Engineer: The target is the nitrate reductase molybdenum cofactor assembly chaperone from Candidatus Glassbacteria.

Target sequence: MKAYESLAAVMGYPQADISGKVTACLNLLRDQYREANSRLESFEKYIISTELDSLRELYTVTFDLNPVCTLDVGYHVFGESYKRGAFLAGLQRSLREHGLEAGTELPDHLTVVLRLLARIESGEDRSALVELILVPALARMKKAFEGGDNPYAEVIRAVDLVIRQDHDIEEPEATVTQADLSFFGERFTSQGCPDGGSDRESGPPGCPLDGHCPGE

Starting binder: MDEELFKEFIEEIKEPIREKIPLSEKGGVDIIIKARKGGYPPEVIREVKKIVREILEEQRKKQ

Predicted starting complex, target first:
Amino acid sequence: MKAYESLAAVMGYPQADISGKVTACLNLLRDQYREANSRLESFEKYIISTELDSLRELYTVTFDLNPVCTLDVGYHVFGESYKRGAFLAGLQRSLREHGLEAGTELPDHLTVVLRLLARIESGEDRSALVELILVPALARMKKAFEGGDNPYAEVIRAVDLVIRQDHDIEEPEATVTQADLSFFGERFTSQGCPDGGSDRESGPPGCPLDGHCPGE
Amino acid sequence: MDEELFKEFIEEIKEPIREKIPLSEKGGVDIIIKARKGGYPPEVIREVKKIVREILEEQRKKQ
Repeated sequence: MKAYESLAAVMGYPQADISGKVTACLNLLRDQYREANSRLESFEKYIISTELDSLRELYTVTFDLNPVCTLDVGYHVFGESYKRGAFLAGLQRSLREHGLEAGTELPDHLTVVLRLLARIESGEDRSALVELILVPALARMKKAFEGGDNPYAEVIRAVDLVIRQDHDIEEPEATVTQADLSFFGERFTSQGCPDGGSDRESGPPGCPLDGHCPGE
Repeated sequence: MDEELFKEFIEEIKEPIREKIPLSEKGGVDIIIKARKGGYPPEVIREVKKIVREILEEQRKKQ
């Protein structure tokens, strides 16, 4: 799965080679993942006109300072809990089995999980990781970007589109309010109370994933 | 990691933080980016992120 490794390279903390990583990813997505490719083209336009230091600042505000947007996908599903600890241990074992290392991130970081998915064969473990962890976490991350214009929303959308297409998982129809981000969203995401902020009547009590509020 | 070395890294980072209180969001971002450039071990980077988040959150509650 070269697309997953390439998306992981784009989603990481931006380094000087970010433009090359985005171009390589676009080449992999172009023919098979047209909507994801379109989203990533929007991100490319942003990085072409943006200094690396400014992009690093945006990354840090978006993902390092705001728990509702964290790239640690296990946190979105389990919170800071014993279950997350068990998930992290399981991921660490799977990384070793596939010759991978988490590097500077925790094992449940989206970039690490994408690289792992590129190595896991079809089966129950892959399906469980995608259906029970990635899809729910990506849904929460997408929701955190609503109402803003943060360009990293396009990268998160591209990841989500590729994952859903490869596993035949449809978008929920009734609860999606918009795909474009009309406001820079960092202020409302920094206010993301675990219980409440983004759910009006579209989030039922005890939503299957939201038995646990995102927190540190 | 050696606990003494970890403590030394954290104090290196905390000294600039103390000089910037009350900490702006931009100031917090700059601290995290500087820590990444410093080549510190991952556990130090994670702790720095936590410290900055906690300070900024505490300051928002007081505003």

Analyst: Every structure and every effect on binding here is a computational prediction, not a measurement.

Engineer: Take binder mutations E25P, R36L, P42K and R60Q. Glu25 touches target Val61, Arg36 meets target Tyr13 and Asp64, Pro42 rests on target Thr104, and Arg60 has no steady partner. True or false: this is predicted to cost binding.

Analyst: True, the predicted loss is large, with no reliable placement of the binder. Leucine cannot keep Arg36's salt bridge to target Asp64, and proline may disturb the second helix.

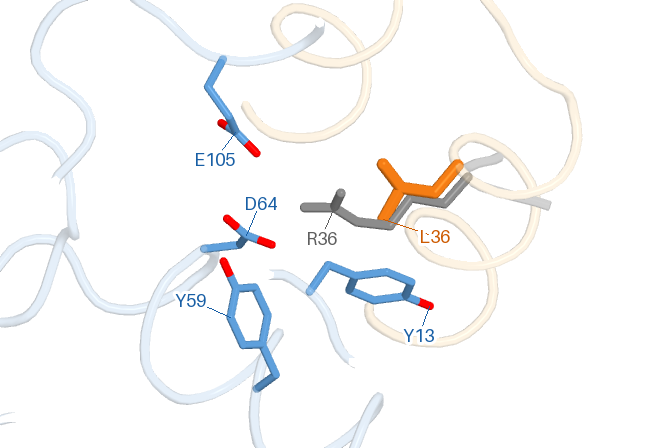
R36L near target Tyr13 and Asp64, with the old side chain gray, the new one orange and target residues blue. Here and below, any dashes link polar atoms that lie close in one sampled model; a bond that most other predictions lack is treated as absent in the text.

Engineer: If we introduce R36K, P42R and K49R, should we expect improvement? Binder Lys49, like Arg36, forms a salt bridge with target Asp64.

Analyst: No, expect a steep decline and no dependable pose. Both partners of target Asp64 stay positive, so charge alone seems insufficient, though replacing Pro42 could also be responsible.

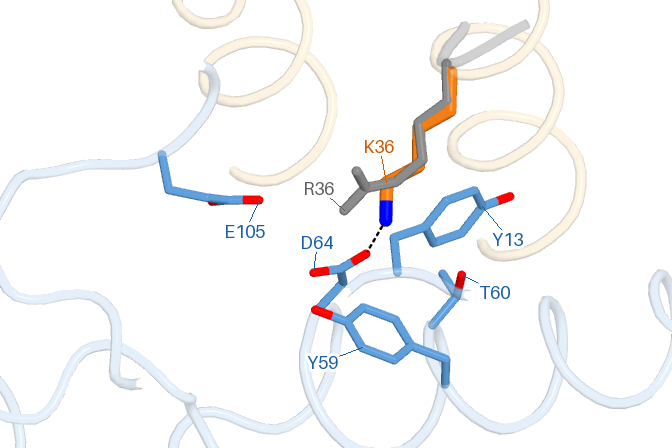
R36K with target Tyr13, Asp64 and Glu105.

Engineer: Binder Ile32 lies against target Thr60 and Leu65. Arg53 hydrogen-bonds to the backbone of target Asp64 and touches Leu65 and Pro67. After E25D, I32W and R53K, is modelled binding more or less avid?

Analyst: Far less avid, the prediction suggests, and the binder's position is uncertain. Tryptophan may be too bulky here, and lysine has less reach than arginine.

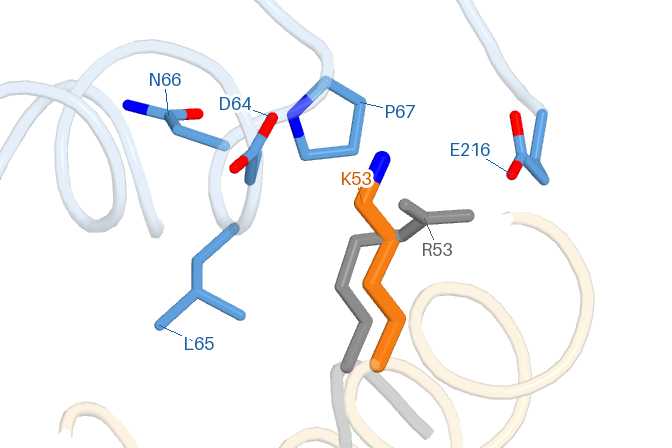
R53K, overlaid on the earlier pose, with target Asp64, Leu65 and Pro67.

Engineer: Would V29A, I33V and K49I make the binder better? Val29 touches target Glu57, Thr60 and Val61, Ile33 touches target Arg56 and Glu57, and Lys49 pairs with target Asp64.

Analyst: Probably, yes, and this becomes the working design. Ala29 keeps target Thr60, Val33 keeps both partners, and Ile49 leans on target Asp64 without a salt bridge. Binder Arg53 loses its hydrogen bond, but Lys37 gains a salt bridge to target Asp53, and Arg46 a hydrogen bond to the backbone of target Thr104. Smaller side chains may let the helices fit more snugly.

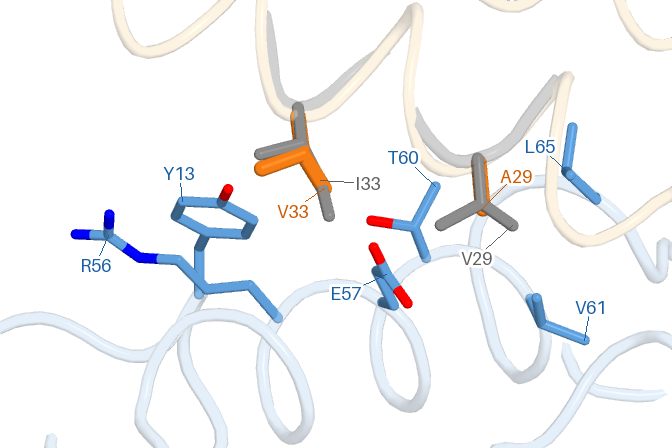
V29A and I33V near target Arg56, Glu57 and Thr60, with the old binder overlaid on the new pose.

Engineer: Is a variant with K26R, A29R, I32A and P42R predicted to bind more or less avidly than the working design? Binder Lys26 forms a salt bridge with target Glu57, while Ala29 and Ile32 flank target Thr60.

Analyst: Much less avidly, by prediction, with no convincing arrangement. Arginine may crowd position 29, while alanine may leave a gap at 32.

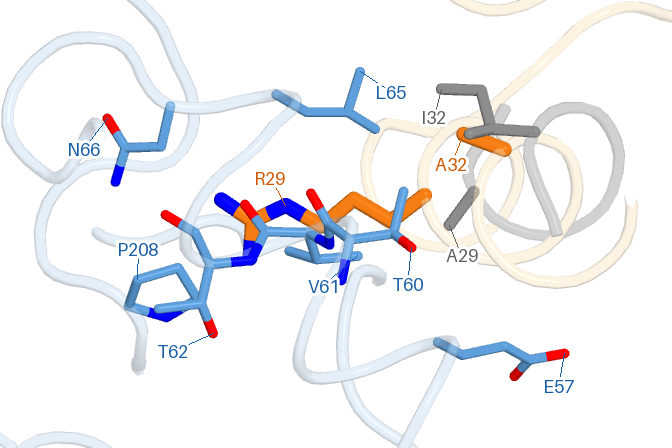
A29R and I32A, overlaid on the earlier pose, with target Glu57, Thr60 and Leu65.

Engineer: True or false: E25K, A29Q, D30T and P42V are expected to cost binding. Binder Glu25 now only grazes target Val61 and Leu65, Asp30 sits near the like charge of target Glu57, and Ala29 and Pro42 touch target threonines.

Analyst: True, modelled binding falls sharply and no trustworthy pose emerges. Enlarging Ala29 or replacing Pro42 may outweigh any relief from removing the acids.

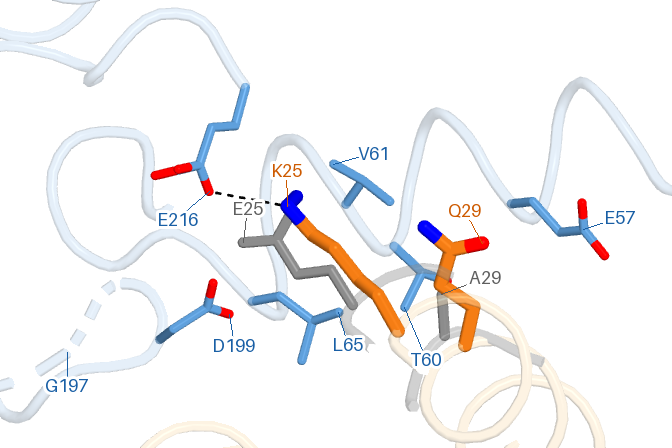
A29Q and E25K with target Glu57, Thr60 and Val61.

Engineer: Should we expect improvement from E25K, D30Q, I32V and V52I? The first two replace those same acids, Ile32 touches target Thr60 and Leu65, and Val52 touches target Leu65.

Analyst: Yes, improvement is expected, and the working design takes all four. Lys25 stays marginal, Gln30 rests on target Glu57, Val32 keeps only target Thr60, and Ile52 covers target Leu65. Binder Ala29 also reaches target Glu57, although Lys26 loses its salt bridge there. Reduced charge repulsion plausibly helps, but no mutation is tested alone.

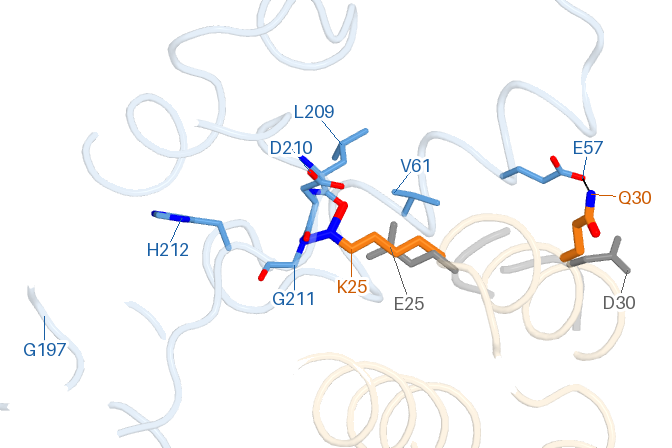
E25K and D30Q with target Glu57 and Val61.

Engineer: Binder Lys25 brushes target Val61 and Leu65, Gln30 touches target Glu57, Ile49 touches target Asp64, and Arg60 is free. After K25T, Q30R, I49N and R60L, is predicted binding more or less avid?

Analyst: Less avid, the prediction suggests, in a shifted pose. Thr25 meets target Val61, Arg30 forms a salt bridge with target Glu57, Asn49 still touches target Asp64, and Leu60 grazes target Phe188. These contacts don't explain the decline, and an added salt bridge is no guarantee of improvement.

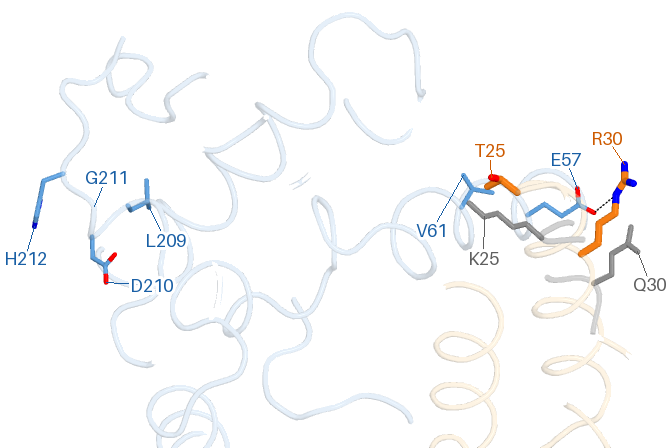
K25T and Q30R with target Glu57 and Val61.

Engineer: Would K25R, A29V, R46K and E57K help? Lys25 is peripheral, Ala29 touches target Glu57 and Thr60, and Arg46 bonds to target Thr104 and touches Leu106. The binder's own Glu57 has no steady contact.

Analyst: Probably not; it looks far worse. The pose moves, Val29 adds target Leu65, and Lys46 trades the hydrogen bond for a salt bridge to target Asp72. Arg25 and Lys57 contribute little contact. Binder Gln30 and Val33 lose their hold on the target helix, perhaps because valine props it away.

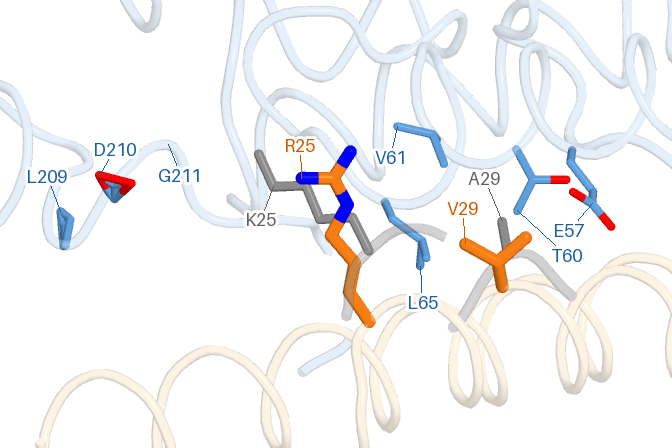
A29V and K25R with target Glu57, Thr60, Val61 and Leu65.

Engineer: Is computed binding more or less avid with P42R, R46K, R53P and R60H? Pro42 and Arg46 meet target Thr104, Arg53 again bonds to target Asp64 beside Leu65 and Pro67, and Arg60 is free.

Analyst: Much less avid, as modelled. The binder shifts and Arg42 touches target Thr104 and Glu105, but Lys46 merely skims target Leu106, and Pro53 and His60 hold nothing. Losing both backbone hydrogen bonds likely hurts, and proline may distort the third helix.

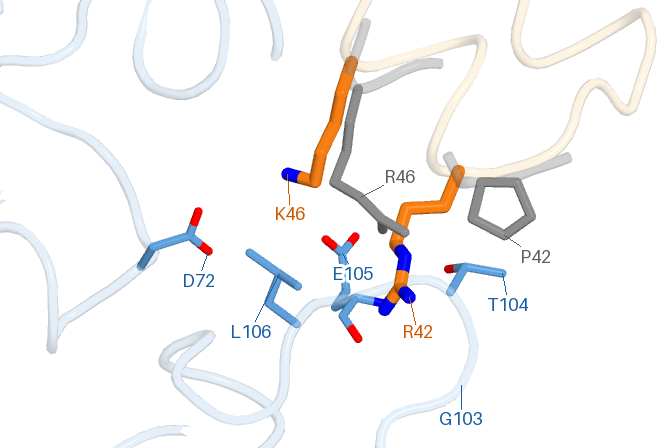
R46K and P42R with target Thr104, Glu105 and Leu106.

Engineer: True or false: K26M, Q30N, V32A and R53S are predicted to cost binding. Lys26 grazes target Glu57 and Val61, Gln30 touches target Glu57, Val32 touches target Thr60, and Arg53 holds target Asp64's backbone.

Analyst: True, a heavy loss is predicted, without a credible pose. The shorter residues at 30, 32 and 53 may fall short of their partners.

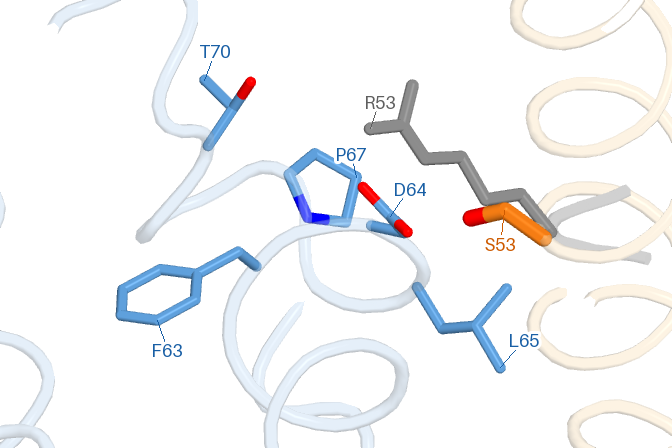
R53S, overlaid on the earlier pose, with target Asp64, Leu65 and Pro67.

Engineer: If we introduce P42N and E57L, should the binder improve? Pro42 rests on target Thr104, and binder Glu57 has no regular partner.

Analyst: No, expect a large decline. The pose changes, yet Asn42 still touches target Thr104 and Leu57 stays unengaged. The contacts offer no explanation, but proline's rigidity may matter.

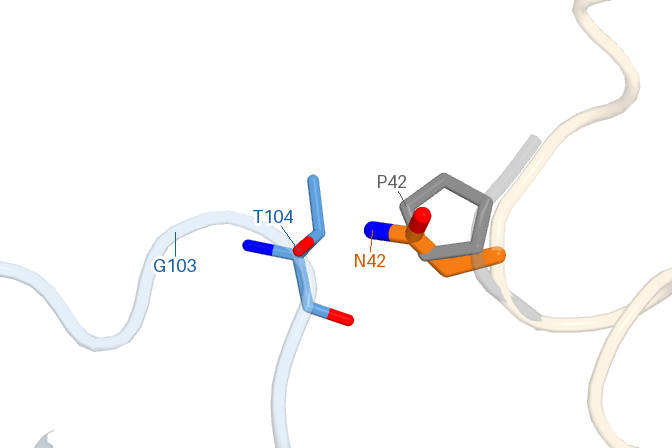
P42N with target Gly103 and Thr104.

Engineer: After K25R, A29V, Q30P and V33I, is binding expected to be more or less avid? Lys25 skims target Val61 and Leu65. The other three touch target Glu57, with Ala29 also on Thr60 and Val33 on Arg56.

Analyst: Far less avid, the model suggests. Arg25 reaches target Leu65 and Asn66, and Val29 adds target Val61, but Pro30 loses contact and Ile33 loses target Arg56. Proline could kink the helix, and the added bulk may compound that.

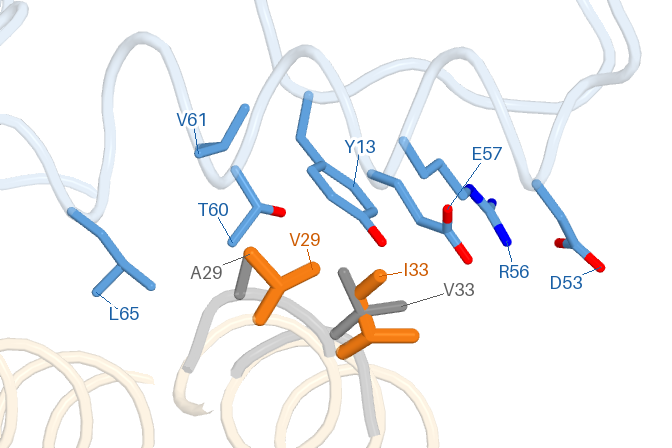
A29V and V33I with target Arg56, Glu57, Thr60 and Val61.

Engineer: Would P42N with E57Y make the binder better? Again, only Pro42 has a steady partner, target Thr104.

Analyst: Probably not; it looks much worse, with the binder displaced. Asn42 keeps that contact and Tyr57 finds none. The shared P42N is a suspect, but both variants also remove binder Glu57, which could stabilize its own helix.

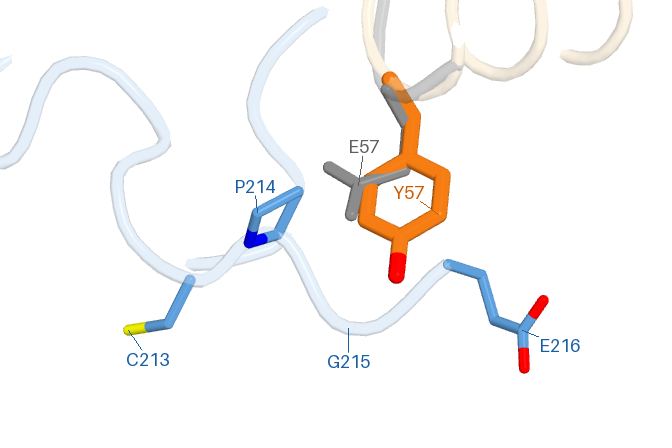
E57Y with target Cys213, Pro214, Gly215 and Glu216.

Engineer: Is the variant with V32I, P42F, R46K and R53E predicted to bind more or less avidly? Val32 touches target Thr60, Pro42 touches target Thr104, and the arginines bond to the target backbone at Thr104 and Asp64.

Analyst: Less avidly, by prediction. In a shifted pose, Ile32 adds target Leu65, Phe42 keeps target Thr104, and Lys46 disengages. Glu53 touches target Leu65 and bonds to the backbone of Asn66. The new contacts apparently don't replace what the arginines provide.

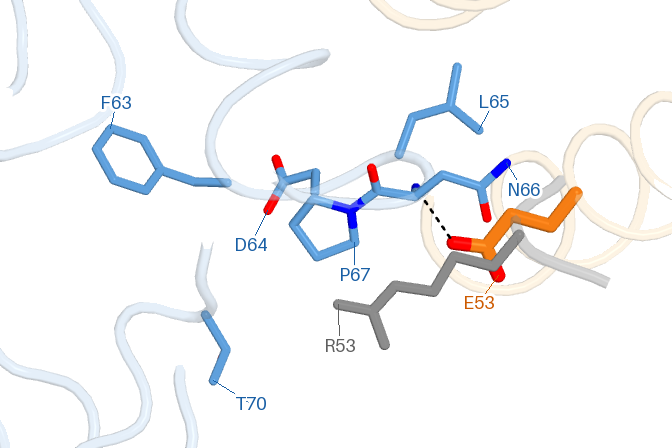
R53E with target Asp64, Leu65, Asn66 and Pro67.

Engineer: True or false: K25R, K26V, Q30Y and R36Y are expected to cost binding. Both lysines graze target Val61, Gln30 touches target Glu57, and Arg36 engages target Tyr13 and Asp64.

Analyst: True, computed binding drops steeply and the placement is unresolved. Tyrosine cannot supply Arg36's salt bridge, and another ring at 30 may fit poorly.

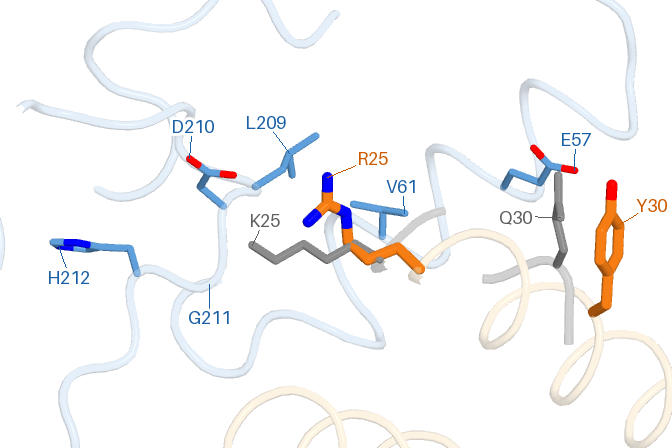
K25R and Q30Y, overlaid on the earlier pose, with target Glu57 and Val61.

Engineer: Should we expect improvement from P16D and K62Q? Neither Pro16, in the binder's first helix, nor Lys62, in its third, steadily touches the target.

Analyst: Yes, improvement is expected, and both join the working design. The pose shifts, but neither new residue makes steady contact, so contacts don't explain the gain. Removing a proline might steady the first helix.

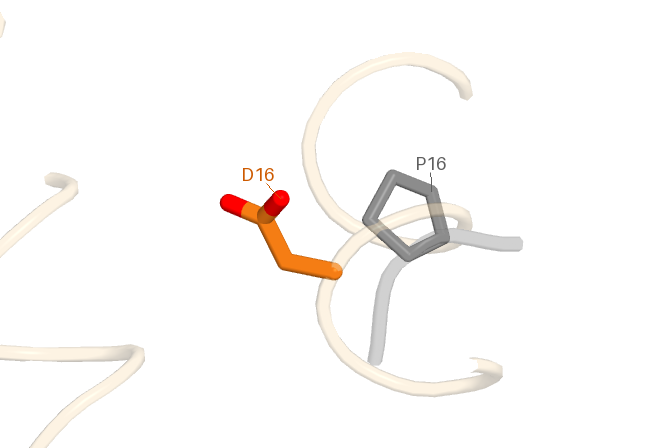
P16D, with the old binder overlaid on the new pose and no target residue close enough to draw.

Engineer: After V32T and R36L, is modelled binding more or less avid? Val32 touches target Thr60, while Arg36 lies on target Tyr13 and pairs with Asp64.

Analyst: Far less avid, as computed, and the binder moves. Thr32 keeps target Thr60 and Leu36 keeps target Tyr13, but the salt bridge disappears. That loss is a likely cause, though threonine's polarity may contribute.

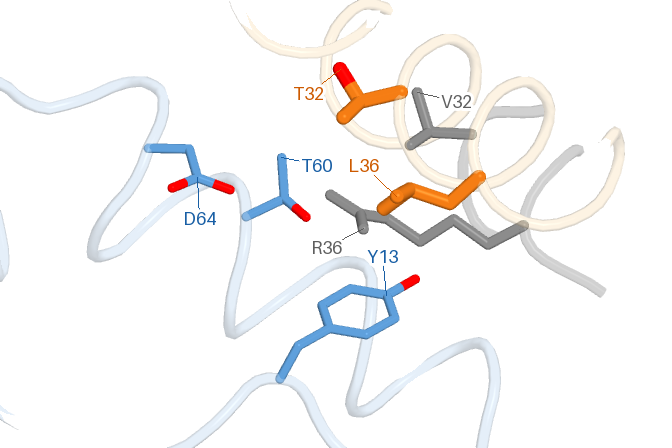
R36L and V32T with target Tyr13, Thr60 and Asp64.

Engineer: Which design is best overall?

Analyst: The working design, carrying P16D, E25K, V29A, D30Q, I32V, I33V, K49I, V52I and K62Q. It is predicted to bind far better than the start, with a confidently modelled interface.

Final binder: MDEELFKEFIEEIKEDIREKIPLSKKGGAQIVVKARKGGYPPEVIREVIKIIREILEEQRKQQ

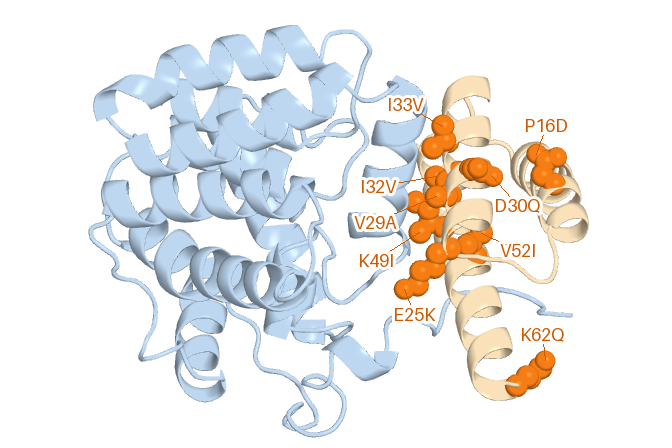
The final complex, with the target pale blue, the binder pale orange and side chains that differ from the start as orange spheres.

Engineer: What does this target want from a binder?

Analyst: The predictions favor compact, uncharged side chains against the target's Arg56, Glu57 and Thr60: binder Ala29, Val32 and Val33, with neutral Gln30 alongside. Binder Ile49 and Ile52 provide nonpolar packing against target Asp64 and Leu65.

Around these, they favor long, positive side chains. Binder Arg36 pairs with target Asp64 and lies on Tyr13, Lys37 pairs with target Asp53, and binder Arg46 and Arg53 bond to the target backbone at Thr104 and Asp64. Binder Pro42 rests on target Thr104.

They disfavor enlarging Ala29, putting new prolines into the contacting helices, and replacing Pro42 or those three arginines, even with lysine. Because every variant combines mutations, these preferences are inferred from patterns rather than isolated effects.